The starting design was a small helical protein set against a bacterial CoA pyrophosphatase.

Target sequence: MHTFFEIIDRFKRLAGSNLSGFDSHIKMAPTFRGVSFRNFAPSGEYKKSSVLILLSQQNNDVQILFTLRSEKVNSHKGQISFPGGRMEEGETAVMTALRETHEETGIEPSLVNVVCELSPLFVPPSKSLITPIVAYVDSPPNIVINPDEVEDYFWVSVETLLDVDLLKHEESKFEDKLVTIPFWDVHPKAKLWGATSMILREFLDIYELINPDES

Starting binder sequence: RRRRRRRRAFIRRFRRLADEVLAIAASDDFDAEEDEELYNYFAATLIFGYSGDGGVPLTEEEIRELMSIFFRADDAFQARVAEYEAEQARRR

Computed backbone of the complex, before any changes:
Amino acid sequence: MHTFFEIIDRFKRLAGSNLSGFDSHIKMAPTFRGVSFRNFAPSGEYKKSSVLILLSQQNNDVQILFTLRSEKVNSHKGQISFPGGRMEEGETAVMTALRETHEETGIEPSLVNVVCELSPLFVPPSKSLITPIVAYVDSPPNIVINPDEVEDYFWVSVETLLDVDLLKHEESKFEDKLVTIPFWDVHPKAKLWGATSMILREFLDIYELINPDES
Amino acid sequence: RRRRRRRRAFIRRFRRLADEVLAIAASDDFDAEEDEELYNYFAATLIFGYSGDGGVPLTEEEIRELMSIFFRADDAFQARVAEYEAEQARRR
């Protein structure tokens, strides 16, 4: 077992040497015949966004912060997502992630210790390029949500997310075709799936490499 | 209601994209390598669209509609790719 700071240090080294990107992201895509999701590189005009994968250790349990988006926002409403949003002119991905997290949750940027970036994820339908930022806080922060942006917030244990029996699959048949959609059931109002789950999958794939008795 | 209009607009846009894929599959000028980019965008739009990553989360019934639209165009495209590949193999 590693201390929290040993976990953070190992995570940063593993992420810095080899990001899996698409190979992780595709694990959370729907499975159906004939679909080959390729890493679609952005072209033309696209929008930049950043999200914060915020870690906190609570009772020897590493947890990740998620939000449930408000119905009042224009996009991703009613979805589970990381704190984050659109990059403003002149910002870095880190600056965006910290600013949006503060606006949504009240967490002060000065409390957040940035660790690294993960692979960007391009979302073709919205022409959005999302840069995930991994960070941690030294102790559980005081959260005051902005109800115009966020309906709810919650922490999820990384061990829960790593438990293969707790990764759910929704199956549907259309004539002779089987469609399987992976998700986590971690909030009563929404599934954790889609782009957020793809970003989370890369995080988890790196995290699993930290503990030598897990791989 | 505003959510419903946005969901219906997304489905209409996806249907138009499926029509483009169908048209490519029916084209005399079909080229699996060049036309693969349109198909990949079509597939990505499905992959990110059902969960609302395109901006609007869909209802279960709307997801079924989206899948129906997808598979109709996908069946035609895959059949055309198979025909194209068989033609290329005969030319060697």

The binder's second helix and the following loop lay across a largely nonpolar surface that included the target's Phe37, Pro124 and Trp193. Its third helix met the target's Phe32 and Phe174, while its first reached toward Asn74 and Lys77. All structures and outcomes here came from a computational prediction of the interface, not from experiment. Each candidate was built on, and compared with, the best design so far, called the reference.

## Candidate 1: position 44

Valine was put in place of the binder's Ala44, a second-helix residue resting on the target's Pro124. Predicted affinity held steady, and alanine stayed. Valine kept that contact and also reached the target's Phe40, so the site apparently had room for a slightly larger nonpolar group without rewarding it.

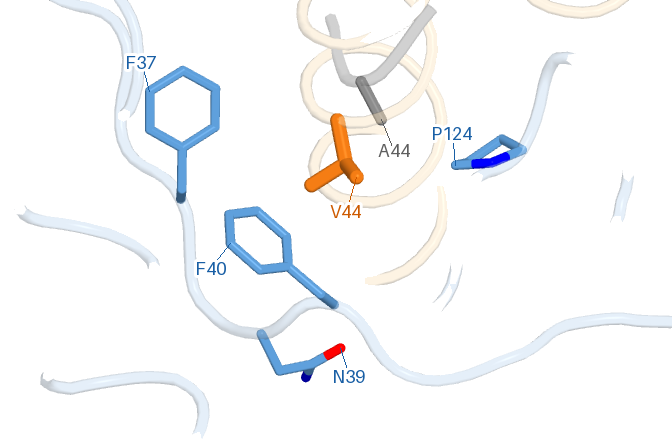
Valine in place of Ala44 near the target's Phe40 and Pro124, with the old side chain gray, the new one orange and target residues blue. Here and below, any dashes link polar atoms that lie close in one sampled model; the text counts only contacts that most of the models share.

## Candidate 2: position 75

Asparagine went in place of Asp75, which formed a salt bridge from the binder's third helix to the target's Lys177. Predicted affinity was essentially unchanged, so the reference stood. Asparagine hydrogen-bonded to the same lysine, suggesting that a neutral polar partner served about as well as a charged one.

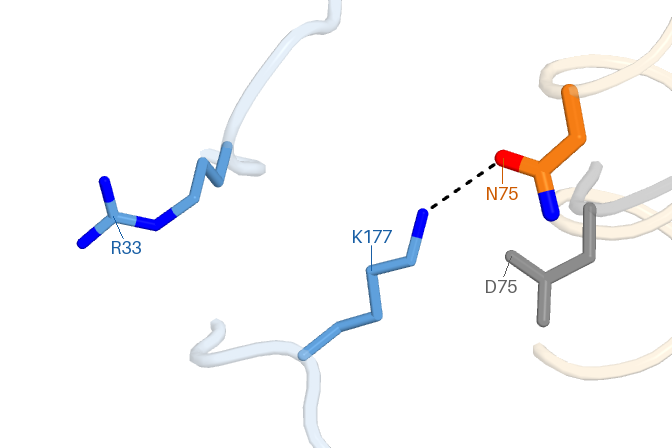
Asparagine in place of Asp75, with the target's Arg33 and Lys177.

## Candidate 3: position 78

Further along that helix, the binder's Gln78 hydrogen-bonded to the backbone of the target's Gly34. With methionine in its place, predicted affinity stayed level, and the substitution was dropped. Methionine found no lasting contact, so the lost bond had probably contributed little.

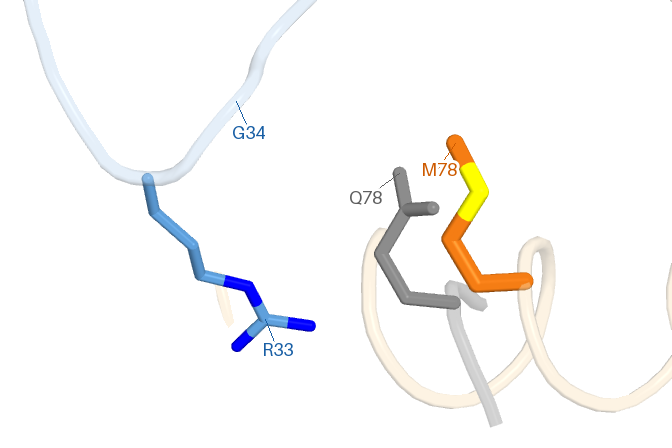
Methionine in place of Gln78, with the target's Arg33 and Gly34.

## Candidate 4: position 3

This candidate had glutamate in place of Arg3, a first-helix residue lying against the target's Lys77, positive charge beside positive charge. Predicted affinity hardly moved, and arginine remained. Glutamate did form a salt bridge with the lysine, but water may have screened both the old repulsion and the new attraction.

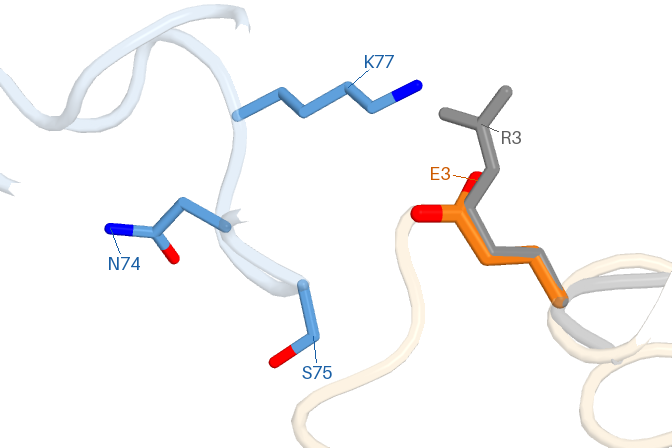
Glutamate in place of Arg3 near the target's Asn74 and Lys77, with the old binder overlaid on the new pose.

## Candidate 5: position 67

Arginine was tried in place of Met67, which leaned from the binder's third helix onto the target's Phe174. Predicted affinity decreased, and methionine was kept. The binder could no longer be placed with confidence, so its new contacts were unknown. A charged group plausibly suited this nonpolar patch poorly.

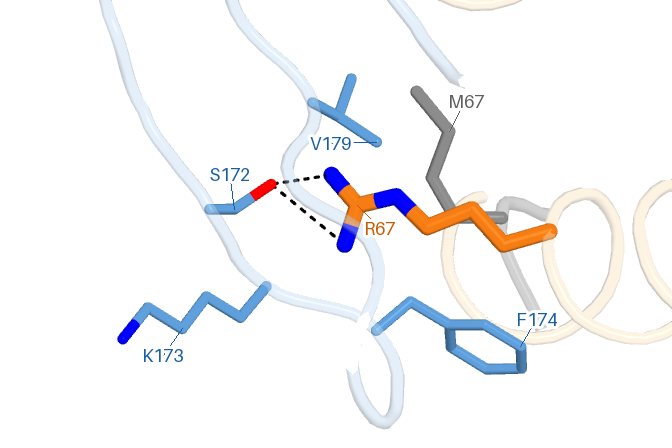
Arginine in place of Met67, with the target's Phe174 and Val179.

## Candidate 6: position 50

Next came arginine in place of Tyr50, a second-helix residue touching the target's Ile181. The result was a decrease in predicted affinity, leaving the reference as it was. No reliable pose emerged. The likely cost was trading a broad ring for a charge beside a hydrophobic side chain.

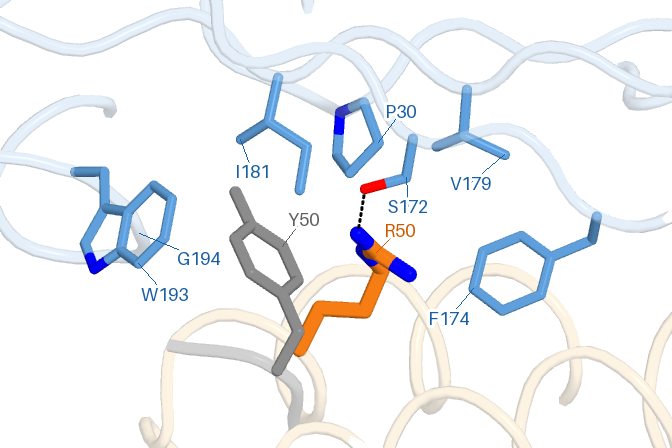
Arginine in place of Tyr50, with the target's Val179, Ile181 and Trp193.

## Candidate 7: positions 36, 41, 44 and 52

The binder received aspartate in place of Glu36, isoleucine in place of Tyr41, and glutamate in place of both Ala44 and Gly52. On the target, Glu36 had paired with Arg38, Tyr41 had touched Phe40 and Pro124, Ala44 had touched Pro124, and the backbone of Gly52, in the loop, had hydrogen-bonded to Gln79.

Predicted affinity decreased sharply, and all four were discarded. The pose was too uncertain to interpret. A charge beside Pro124, a lost ring or a stiffer loop could each have hurt, but no single substitution could be blamed.

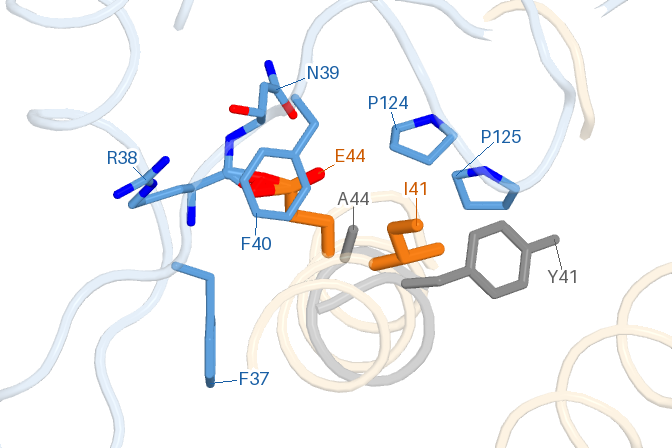
Glutamate in place of Ala44 and isoleucine in place of Tyr41, with the target's Phe37, Phe40 and Pro124.

## Candidate 8: position 70

In the binder's third helix, Phe70 contacted the target's Phe32 and Val35. Isoleucine in its place brought a large decrease in predicted affinity and was not adopted. The model settled on no dependable arrangement. Isoleucine is hydrophobic too, so the size or flat shape of the ring probably mattered.

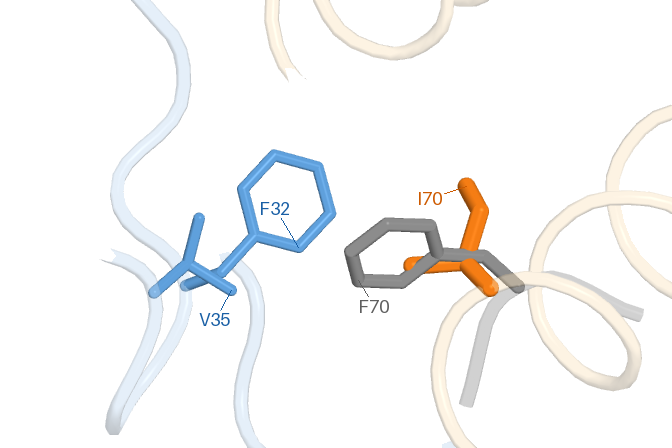
Isoleucine in place of Phe70, with the target's Phe32 and Val35.

## Candidate 9: position 71

Tyrosine was put in place of the neighboring Phe71, which sat among the target's Phe32, Phe174, Lys177 and Val179. Predicted affinity increased, and this became the reference.

Tyrosine touched the target's Val35 and Lys177. The binder's Ile47 and Tyr50 now reached the target's Phe32, and Glu37 took over from Glu36 in pairing with the target's Arg38. The binder's Asp75 lost its salt bridge, and Phe48 its contact with the target's Ala195. The gain may have come from this wider resettling, since tyrosine's own contacts did not explain it.

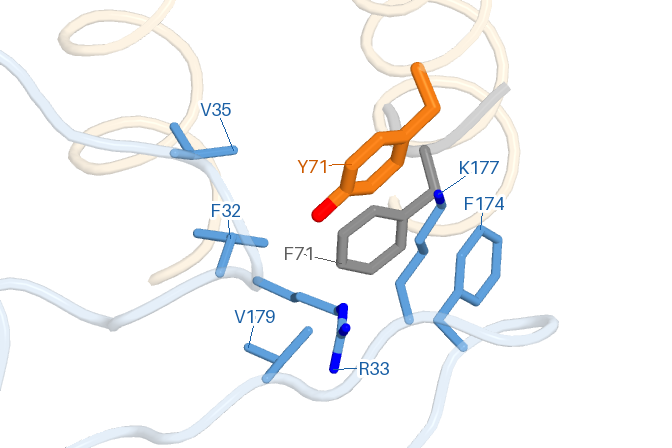
Tyrosine in place of Phe71, with the target's Phe32, Val35, Phe174 and Lys177.

## Candidate 10: positions 47, 51, 54 and 67

This candidate carried valine in place of Ile47, threonine in place of Ser51, phenylalanine in place of Gly54 and leucine in place of Met67. On the target, Ile47 had covered Ala29, Pro30, Phe32 and Phe37, while Ser51 had met Trp193. Gly54, in the loop, had only grazed Pro125 and Ser126, and Met67 had lain on Phe32 and Phe174.

Predicted affinity increased, and all four entered the reference. Valine and leucine kept their predecessors' partners, threonine also reached the target's Gly194, and phenylalanine settled onto Pro125. The binder's Gly55 gained a backbone hydrogen bond with the target's Lys77. Fuller nonpolar packing and a better anchored loop were plausible reasons, though the credit belonged to the set.

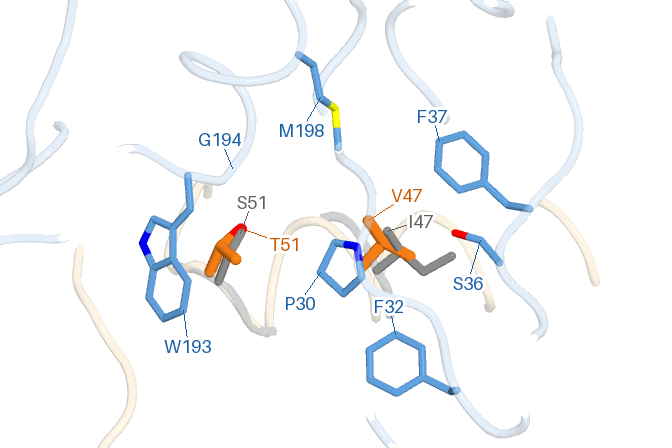
Valine in place of Ile47 and threonine in place of Ser51, with the target's Pro30, Phe37, Trp193 and Gly194.

## Candidate 11: position 67

Histidine went in place of the binder's Leu67, which rested on the target's Phe32 and Phe174. Predicted affinity decreased steeply, so leucine stayed. Histidine touched both rings and Val179 as well, but the binder's Arg3 and Gly55 lost hold of the target's Lys77. Taken with the arginine result, this suggested that the site disfavored polar groups, however much they touched.

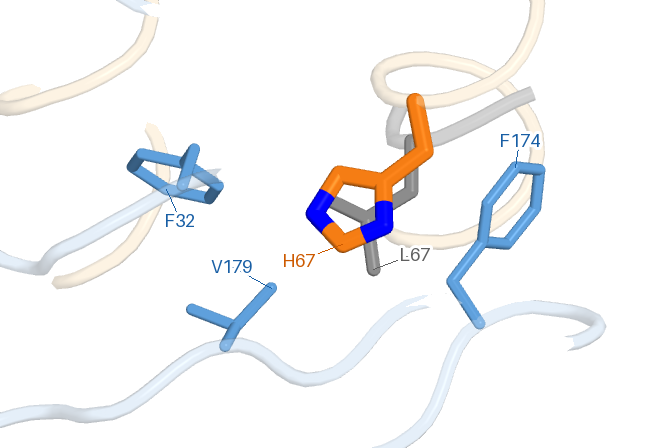
Histidine in place of Leu67, with the target's Phe32, Phe174 and Val179.

## Candidate 12: position 48

The binder's Phe48, in the second helix, nestled among the target's Phe37, Leu121, Val123, Pro124, Pro125, Ala195 and Met198. With leucine in its place, predicted affinity decreased, and phenylalanine was retained. Leucine kept Phe37, Pro124 and Met198 and picked up Phe40, but lost the rest. The smaller side chain probably left the pocket underfilled.

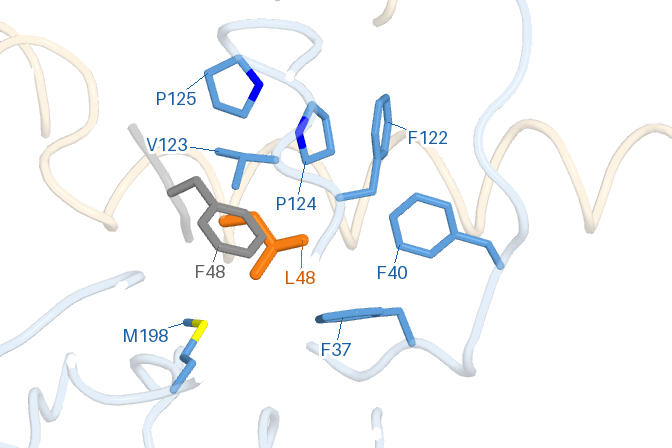
Leucine in place of Phe48, with the target's Phe37, Val123, Pro124 and Met198.

## Candidate 13: position 71

Phenylalanine returned in place of the binder's Tyr71, which by now touched the target's Phe32, Arg33, Phe174 and Lys177 and hydrogen-bonded to the Arg33 backbone. An increase in predicted affinity made this the reference. Phenylalanine kept those neighbors without the hydrogen bond, so the contacts offered no clear explanation. The reversal of candidate 9 suggested that the preferred ring depended on the surrounding substitutions.

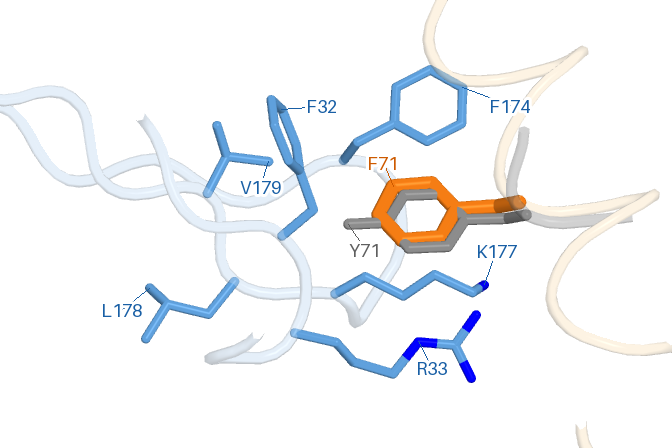
Phenylalanine in place of Tyr71, with the target's Phe32, Arg33, Phe174 and Lys177.

## Candidate 14: position 40

Serine was tried in place of Asn40, a second-helix residue that lay against the target's Arg38 and hydrogen-bonded to its backbone. Predicted affinity decreased greatly, and asparagine was kept. Serine still touched Arg38 but missed the bond, probably because it was too short. The binder's Asp74 and Asp75 also lost their salt bridges to the target's Arg33, with Asp75 turning to Lys177, so the lost bond may have helped position the whole binder.

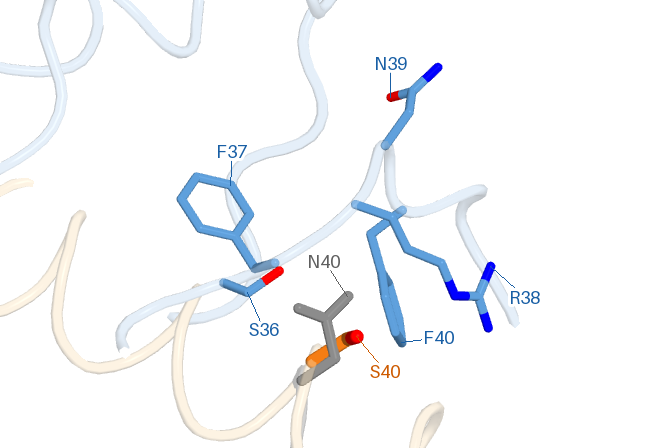
Serine in place of Asn40, with the target's Phe37, Arg38 and Asn39.

## Candidate 15: position 92

Glutamine went in place of Arg92, the binder's C-terminal residue, which had no persistent contact with the target. Predicted affinity remained about the same, as did the reference. Glutamine likewise stayed clear of the target. The binder's Glu36 lost its salt bridge to the target's Arg38 at no evident cost.

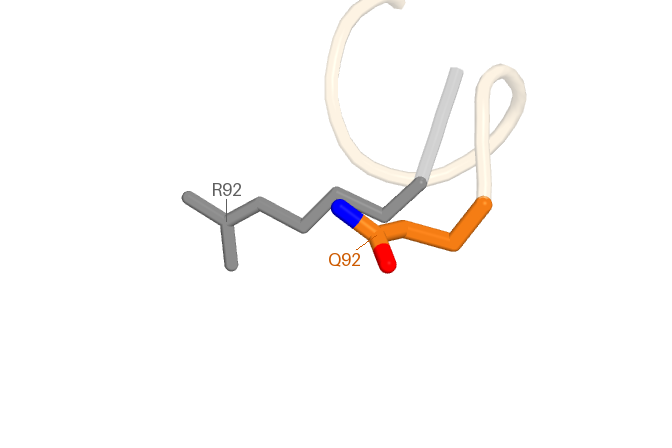
Glutamine in place of Arg92, with no target residue near enough to be drawn.

## Candidate 16: position 70

Leucine was put in place of the binder's Phe70, which at this stage only brushed the target's Phe32. Predicted affinity decreased sharply, and the substitution was rejected. As with isoleucine, the binder's placement became uncertain. So light a contact could hardly explain this, and the ring may instead have braced the binder's own helices.

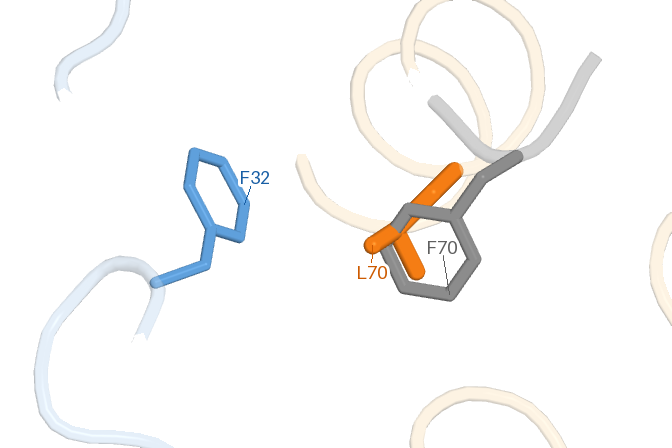
Leucine in place of Phe70, with the target's Phe32.

## The resulting design

Candidate 13 was the best overall, with a confidently modelled interface and a predicted affinity far above that of the start. It carried Val47, Thr51, Phe54 and Leu67, with position 71 back at phenylalanine.

Final binder sequence: RRRRRRRRAFIRRFRRLADEVLAIAASDDFDAEEDEELYNYFAATLVFGYTGDFGVPLTEEEIRELLSIFFRADDAFQARVAEYEAEQARRR

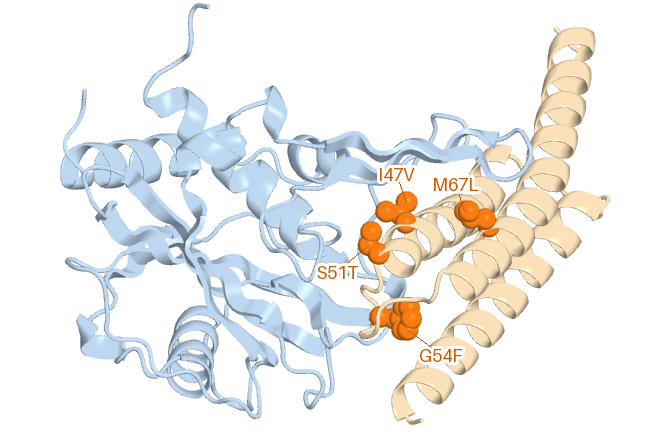
The whole final complex, with the target pale blue, the binder pale orange and side chains that differ from the start as orange spheres.

The predictions favored a nonpolar core: the binder's Phe48 filling the pocket by the target's Pro124 and Met198, Tyr50 against Ile181, and a nonpolar residue at 67 with an aromatic ring at 71 against Phe32 and Phe174. They also favored phenylalanine at binder position 70 and an asparagine at 40 able to reach the target's Arg38 backbone. Val47, Thr51, Phe54 and Leu67 were supported as a group.

They disfavored arginine at binder positions 50 and 67, histidine at 67, aliphatic replacements for the rings at 48 and 70, and serine at 40. The substitutions tried at 3, 75, 78 and 92 made little difference, suggesting that this target rewarded close nonpolar fit and a well-placed backbone hydrogen bond more than charge pairing at the rim.